The starting design is a 119-residue nanobody against a DUF1292 domain-containing protein from Negativicoccus succinicivorans. All structures and binding outcomes here are computed, not measured.

Target: MNDTEVKERLAELGVVETEAEDEVLLVQDFADGRYAVITDSEGRAPETFAEELYWTLYADDGEFLWTVTIQDGAALADLLAAGAGDEDLITRMSDLRAKNTEEFLNRQ

Starting nanobody: EVQLVESGGGVVQPGGSLRLSCAASGSFSLVLATYWYRQAAGIERELIATIIFGRITKYVDSVKGRFTISRDNSENTMYLQMNSLRAEDTGLYYCAAVEYFGPETTKYWGQGTLVTVSS

Structure prediction before any mutation:
Amino acid sequence: MNDTEVKERLAELGVVETEAEDEVLLVQDFADGRYAVITDSEGRAPETFAEELYWTLYADDGEFLWTVTIQDGAALADLLAAGAGDEDLITRMSDLRAKNTEEFLNRQ
Amino acid sequence: EVQLVESGGGVVQPGGSLRLSCAASGSFSLVLATYWYRQAAGIERELIATIIFGRITKYVDSVKGRFTISRDNSENTMYLQMNSLRAEDTGLYYCAAVEYFGPETTKYWGQGTLVTVSS
């Protein structure tokens, strides 16, 4: 799946491009007011979806909750598509975060 | 390694304005969010304004329309413009930032700047 196909799939799955000043942000809103911002490792909208992405969850007042790294845009799209509603999706992301942390610690 | 330093606090009459600054010393890896909090005497510290990636802003209802958070990316400085100040805005104002330096996140706090709104 190329970058154009990933971007289109993410849009179908509810990821919205939000323009701010001179940059675009990828944002996913949840019904309870929480939202996620999807960036590359520099905190910017990804120029490619073939590399690692950061999915960061915020409370509705903007308080940082947590972040998870995702292998690439196709993996992100698969996670979004698998979620059965907001809470199921957020739980799946939290599970991935726990797995990523475990794998990091095991490599030490 | 990174320190946050607030400035711009002072004494102002009701209806007046102040602009607070929060300057970072050193370099962040990835900043996930930056904040202003305030704390009045005897009260828990309250989150009042948030800016995420210099773009997404959030405010507590009591300051909406009066306060504006902003960030100057070139100078690594965050601001809080406070207009139409009221006596209840009196308090110690803190800036804070959350940094991701994978897999860890760290929240940094400034020491605070005092704002007194008094006739």

Numbering is sequential along each chain, with no antibody scheme. The nanobody sits across the target's strands and neighboring loops. In CDR1, L32 and Y35 meet the target's Y58 to F64 stretch. In CDR2, I52, F53 and I56 cover a patch including target L25, Y35, V37 and Y58, while R55 pairs with target E23. CDR3 reaches target Y54, F64, T67 and the helix carrying F104. Substitutions always refer to the binder.

## Design 1: E104F, T105E

E104 has no stable partner, and T105 rests on target F64. Compared with the start, the E104F/T105E variant is predicted to bind better, so both substitutions are kept.

The new phenylalanine meets the target's own F104. E105 keeps target F64 and adds W66, a hydrogen bond to the T67 backbone and a salt bridge with R97. Binder Y100 also gains a hydrogen bond to target T69. Either the aromatic packing or the charge pairing could be responsible.

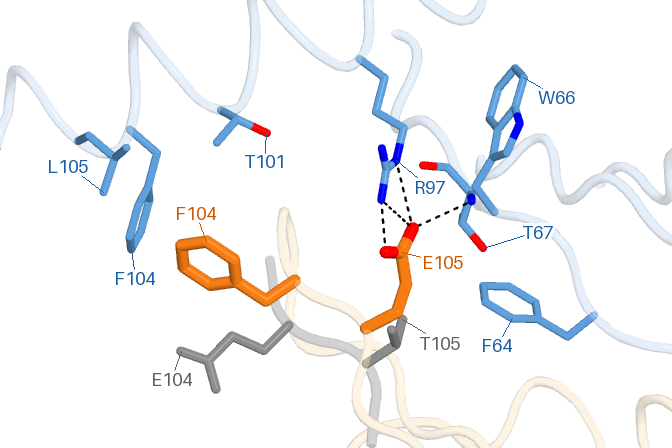
T105E and E104F, with old side chains gray, new ones orange, and target residues including F64, R97 and F104 blue. The close-ups each come from a single predicted structure, whose polar contacts are dashed; the discussion ignores those that don't recur across predictions.

## Design 2: F53H

F53 lies against target V37, T39 and G43. When F53H is introduced into the best design so far, predicted binding declines, and it is dropped.

Histidine hydrogen-bonds to target Y58 and the G43 backbone, and trades T39 for L25. Those bonds may not repay the cost of stripping water from a polar ring in a greasy patch.

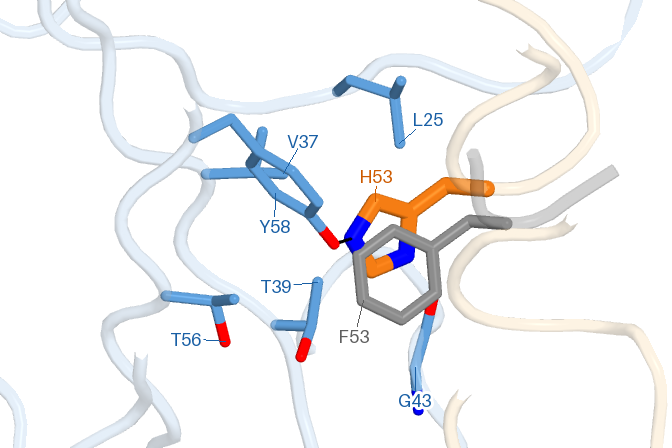
F53H among target L25, V37, G43 and Y58.

## Design 3: L32W, Y35A

L32 touches target F64 and bonds through its backbone to Y58. Binder Y35 touches target E63 and hydrogen-bonds to the G62 and F64 backbone. In the model, L32W with Y35A appears to compromise binding severely, and neither stays.

No reliable pose emerges to explain this. Crowding by tryptophan and loss of the tyrosine's bonds are both plausible.

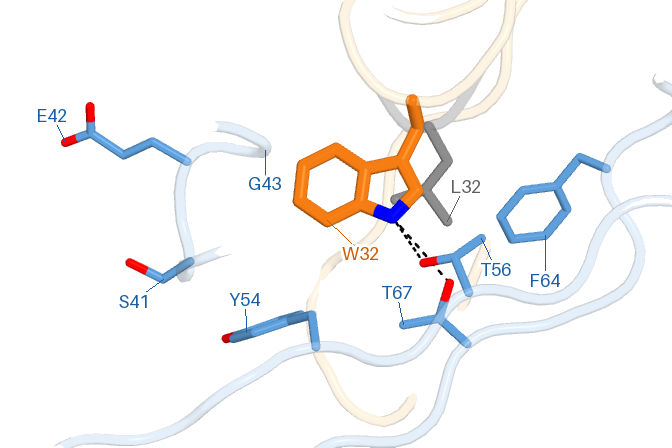
L32W with target Y54, T56, F64 and T67.

## Design 4: F53L

F53L replaces the ring lying on target V37, T39 and G43. The predicted result is a gain over the best design so far, and leucine is carried forward.

Of those partners it retains only V37, while binder L30 picks up target G43. The contacts don't readily explain the gain, though a smaller nonpolar side chain may fit more comfortably.

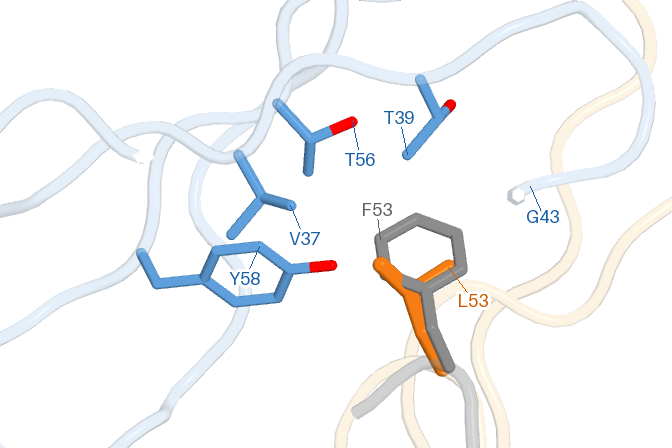
F53L beside target V37, T39 and G43.

## Design 5: R55H, E105W

R55 forms a salt bridge with target E23, as E105 does with target R97, and each also bonds to target backbone. Next to the best design so far, the R55H/E105W variant is predicted to bind far worse and is set aside.

H55 still hydrogen-bonds to target E23, and W105 lies against target F64, W66 and R97, but both salt bridges and both backbone bonds disappear. That combined loss, or tryptophan's bulk, may be the cause.

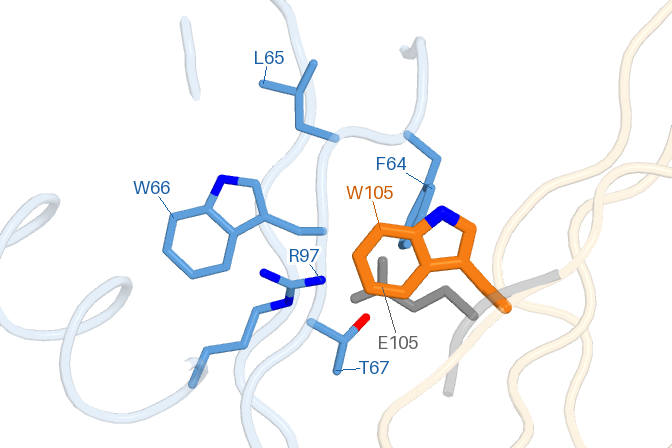
E105W near target F64, W66, T67 and R97.

## Design 6: Y100F

Y100 rests against target Y54 and T67 and hydrogen-bonds to T69. With Y100F, the nanobody is expected to bind less strongly, so tyrosine stays.

The ring keeps its packing but has no hydroxyl to offer T69, which probably contributes to the decline. Binder E105 also loses touch with target W66.

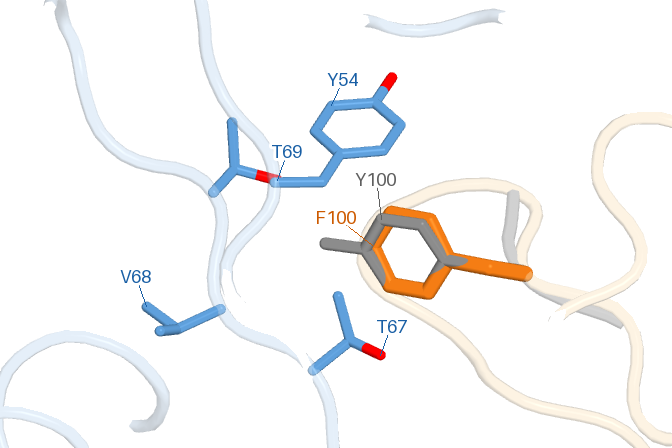
Y100F with target Y54, T67 and T69.

## Design 7: G54E, R55T

G54 makes no lasting contact, while R55 engages target E23, L25 and the G43 backbone. Set against the best design so far, the G54E/R55T variant is judged equivalent in predicted binding and is not adopted.

E54 finds no partner, and T55 simply touches target E23. The arginine's salt bridge seems dispensable, at least in this pairing.

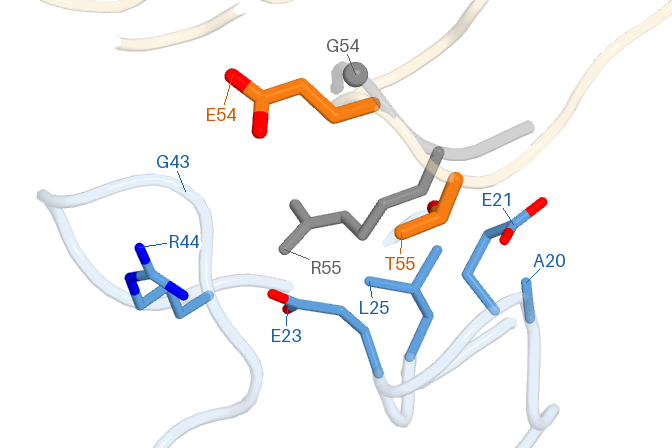
R55T and G54E near target E23, L25, G43 and R44.

## Design 8: Y100T

Y100T removes the ring that meets target Y54 and T67, along with its bond to T69. When it enters the best design so far, computed binding declines sharply, and it is discarded.

Threonine only grazes Y54 and T67, and binder R55 ends up near the like-charged target R44. The heavier loss than with phenylalanine suggests that the ring's reach and packing matter.

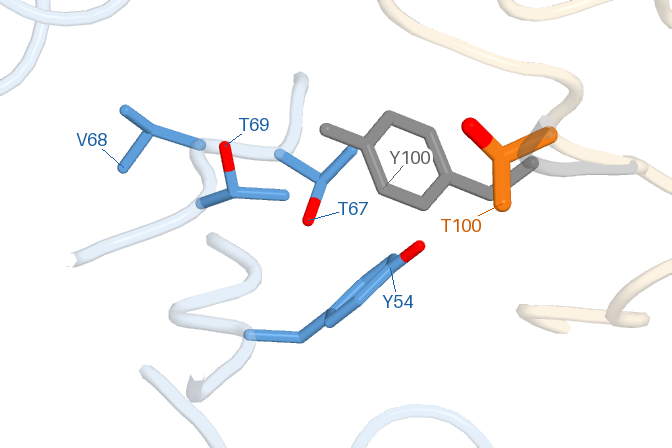
Y100T beside target Y54, T67 and T69.

## Design 9: Y35R

Binder Y35 leans on target E63 and bonds to the backbone on either side. By the calculation, Y35R appears to compromise binding badly, so tyrosine remains.

Arginine makes a salt bridge with E63 but gives up both backbone bonds. A flexible charge pair is apparently a poor replacement for a precisely placed ring and hydroxyl.

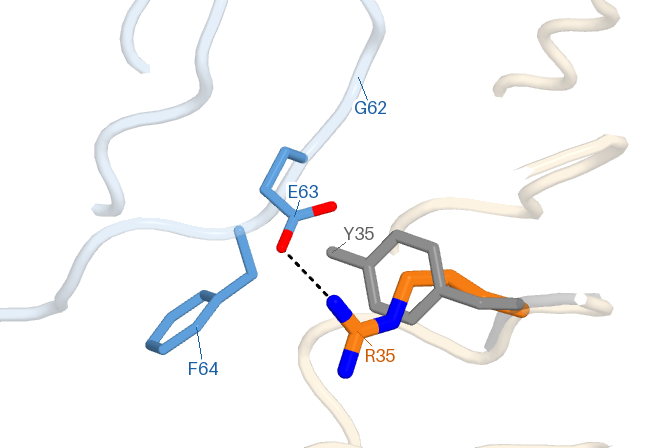
Y35R against target G62, E63 and F64.

## Design 10: I56L, G102P

I56 touches target L25, and G102 has no consistent partner. For the I56L/G102P variant, the result is a predicted gain, making it the best design so far.

L56 stays on target L25, P102 reaches target Y54, and binder Y100 adds a bond to the target's T69 backbone. Proline may stiffen CDR3 in a useful shape, although its effect can't be separated from leucine's.

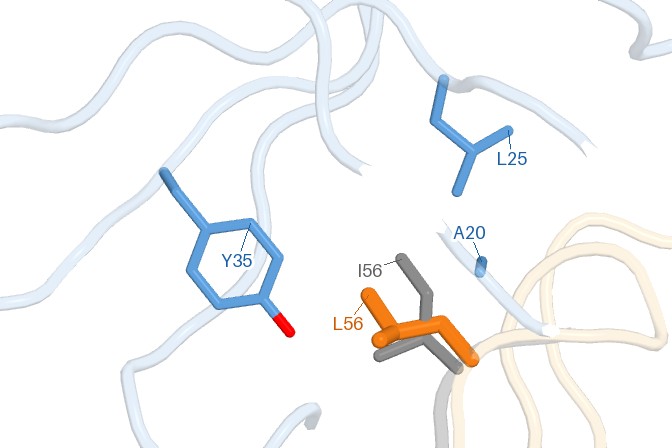
I56L with target A20, L25 and Y35.

## Design 11: Y35W, I52Y, P103H, K107R

Binder Y35 holds the target's G62 to F64 loop, and I52 meets target Y35 and Y58. P103 sits on target T101 and F104, while K107 brushes target E63. Next to the best design so far, the variant with Y35W, I52Y, P103H and K107R binds far worse in the model. None is kept.

The pose is too uncertain to read. All four side chains grow, so crowding is a reasonable guess.

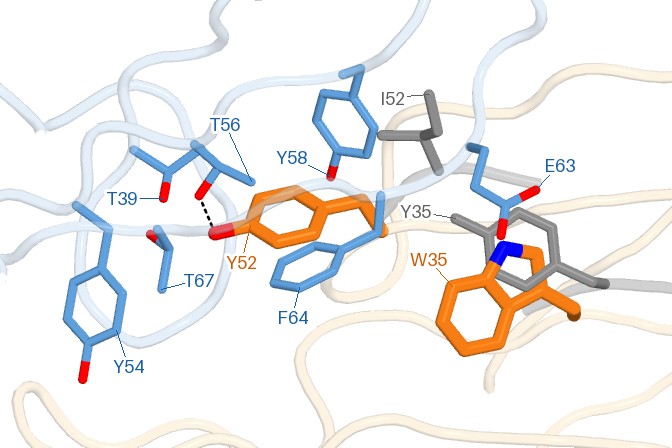
I52Y and Y35W with target Y58, E63 and F64.

## Design 12: T57K, K58Y, P102G, E105T

T57 has no regular partner, and K58 engages target Y35, D61 and the D60 backbone. P102 touches target Y54, and E105 holds target F64, T67 and R97. Given T57K, K58Y, P102G and E105T, the nanobody is expected to bind much less strongly, and the set is dropped.

K57 gains a salt bridge with target E21, but the polar links to target D60, T67, T69 and R97 vanish, as does the proline's packing. These losses, perhaps with a floppier CDR3, likely outweigh the new pair.

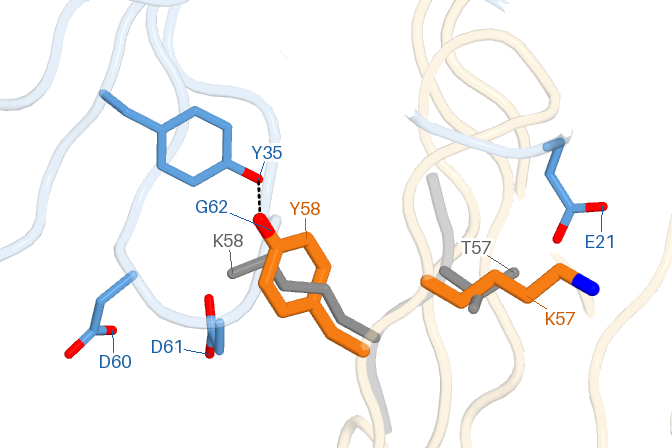
K58Y and T57K near target E21, Y35, D60 and D61.

## Design 13: Y100F, P103N

Y100 now bonds to both the side chain and backbone of target T69, and P103 touches target T101 and F104. Weighed against the best design so far, the Y100F/P103N variant is predicted to bind far worse and goes no further.

The T69 bonds and T101 contact are lost, and binder P102 leaves target Y54. Y100F was already unfavorable alone, and removing a proline may loosen the loop further.

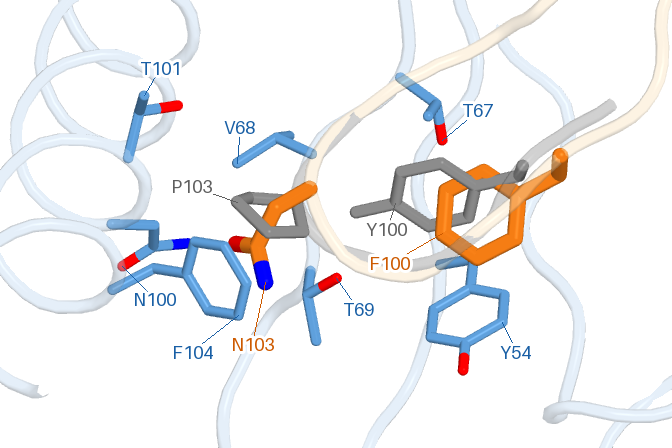
Y100F and P103N with target Y54, T69, T101 and F104.

## Design 14: I52E, P103V

I52 lies against target Y35 and Y58, and P103 against target T101 and F104. When I52E and P103V are introduced, modelled binding falls steeply, so neither is retained.

E52 keeps both tyrosines and hydrogen-bonds to target Y35, while V103 loses target T101. Binder Y35 also loses its bond to target G62. Partly burying a charge could be costly, as could replacing the proline.

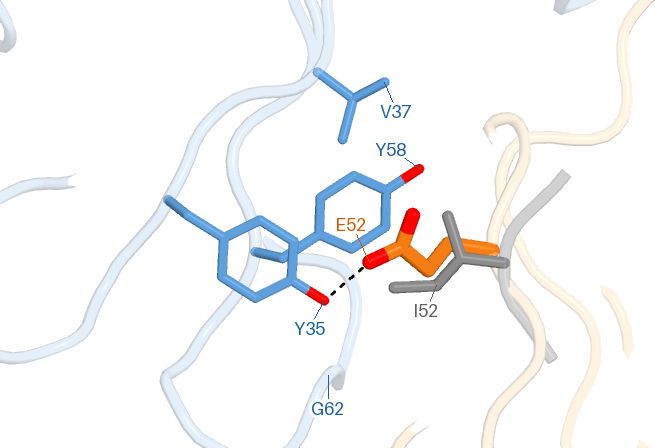
I52E among target Y35, V37, Y58 and G62.

## Design 15: Y100H, E105S

Y100 engages target Y54, T67 and T69, and E105 engages target F64, T67 and R97. In the prediction, Y100H with E105S appears to be neutral, leaving the best design so far unchanged.

Both positions keep their packing but lose their polar links, so parity is hard to explain. New contacts from binder L32, Y35 and L47 to target T67, G62 and D61, respectively, may compensate.

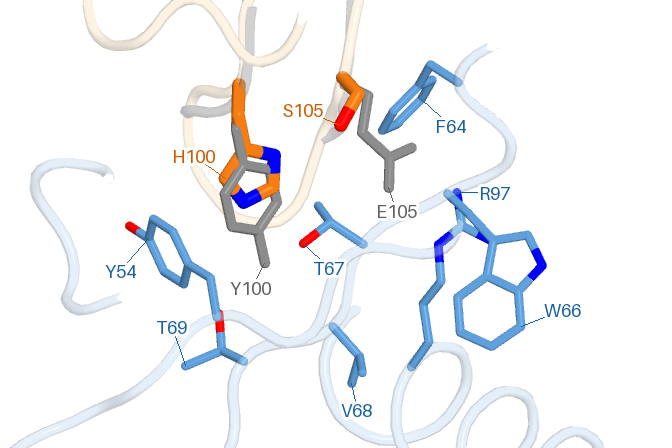
Y100H and E105S near target Y54, F64, T69 and R97.

## Design 16: T50S, L53I, F101V, E105D

T50 touches target G62, L53 touches target V37, F101 has no settled contact, and E105 holds target F64, T67 and R97. For T50S, L53I, F101V and E105D together, the computed result is a gain in binding, and all four are carried forward.

I53 spreads over target V37, T39 and Y58, and D105 preserves glutamate's interactions with a shorter side chain. S50 only skims the target, and V101 stays unengaged. Fuller packing or a less flexible salt bridge may help, but no substitution is isolated.

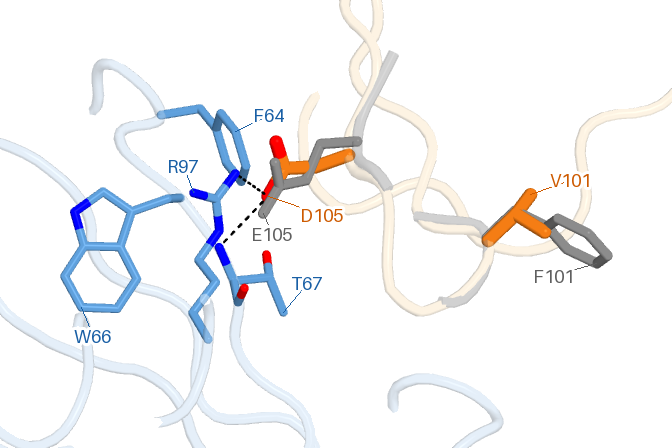
E105D and F101V with target F64, W66, T67 and R97.

## Design 17: R55Y, V98L

R55 now lies along target A20, E21, E23 and L25, pairing with E23 and bonding to the G43 backbone. V98 touches target F64. Next to the best design so far, the R55Y/V98L variant is predicted to bind worse and is not kept.

Y55 retains only packing with E23, while L98 stays on F64. Since losing arginine was tolerated in design 7, the bulk of tyrosine or leucine may matter as much as the missing charge.

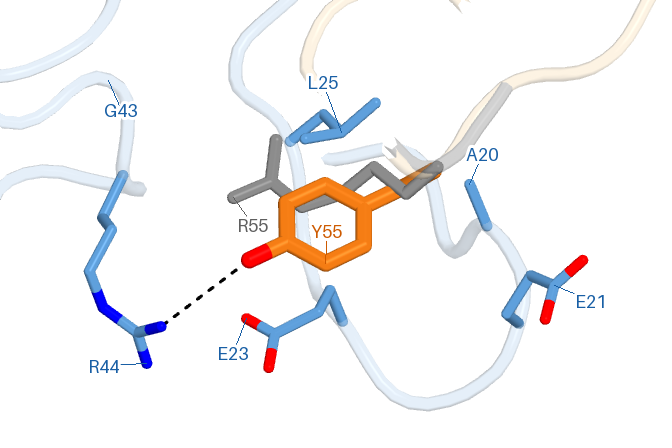
R55Y beside target A20, E21, E23 and L25.

## What the predictions favor

The best overall is design 16, predicted to bind far better than the start, with a confidently modelled interface. Relative to the start it carries T50S, F53I, I56L, F101V, G102P, E104F and T105D.

Final nanobody: EVQLVESGGGVVQPGGSLRLSCAASGSFSLVLATYWYRQAAGIERELIASIIIGRLTKYVDSVKGRFTISRDNSENTMYLQMNSLRAEDTGLYYCAAVEYVPPFDTKYWGQGTLVTVSS

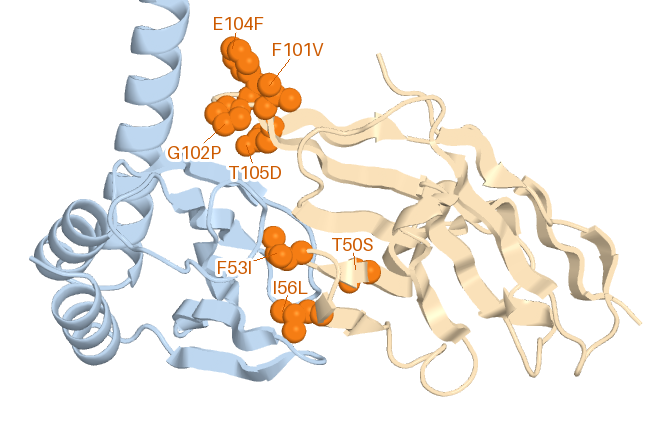
The whole final complex, with the target pale blue, the binder pale orange and side chains that differ from the start as orange spheres.

The predictions favor two binder tyrosines as anchors: Y35 bonded to the backbone of the target's G62 to F64 loop, and Y100 spanning target Y54, T67 and T69. Histidine at 100 is tolerated alongside S105. In CDR2 they favor medium-sized aliphatic residues at 52, 53 and 56 over target Y58, V37 and L25, with the cleanest evidence at 53.

In CDR3, the favored combination has prolines at 102 and 103, phenylalanine at 104 against the target helix, and an acid at 105 facing target R97, though that evidence comes from grouped substitutions. Binder R55 complements target E23 but seems replaceable.

The predictions argue against replacing binder Y35, removing the ring at 100 or putting histidine at 53. Less directly, they also disfavor a charge at 52, the loss of either proline, and large aromatics at 32, 52 or 105. An added hydrogen bond or salt bridge is not enough by itself, since several designs gain one and still lose predicted binding.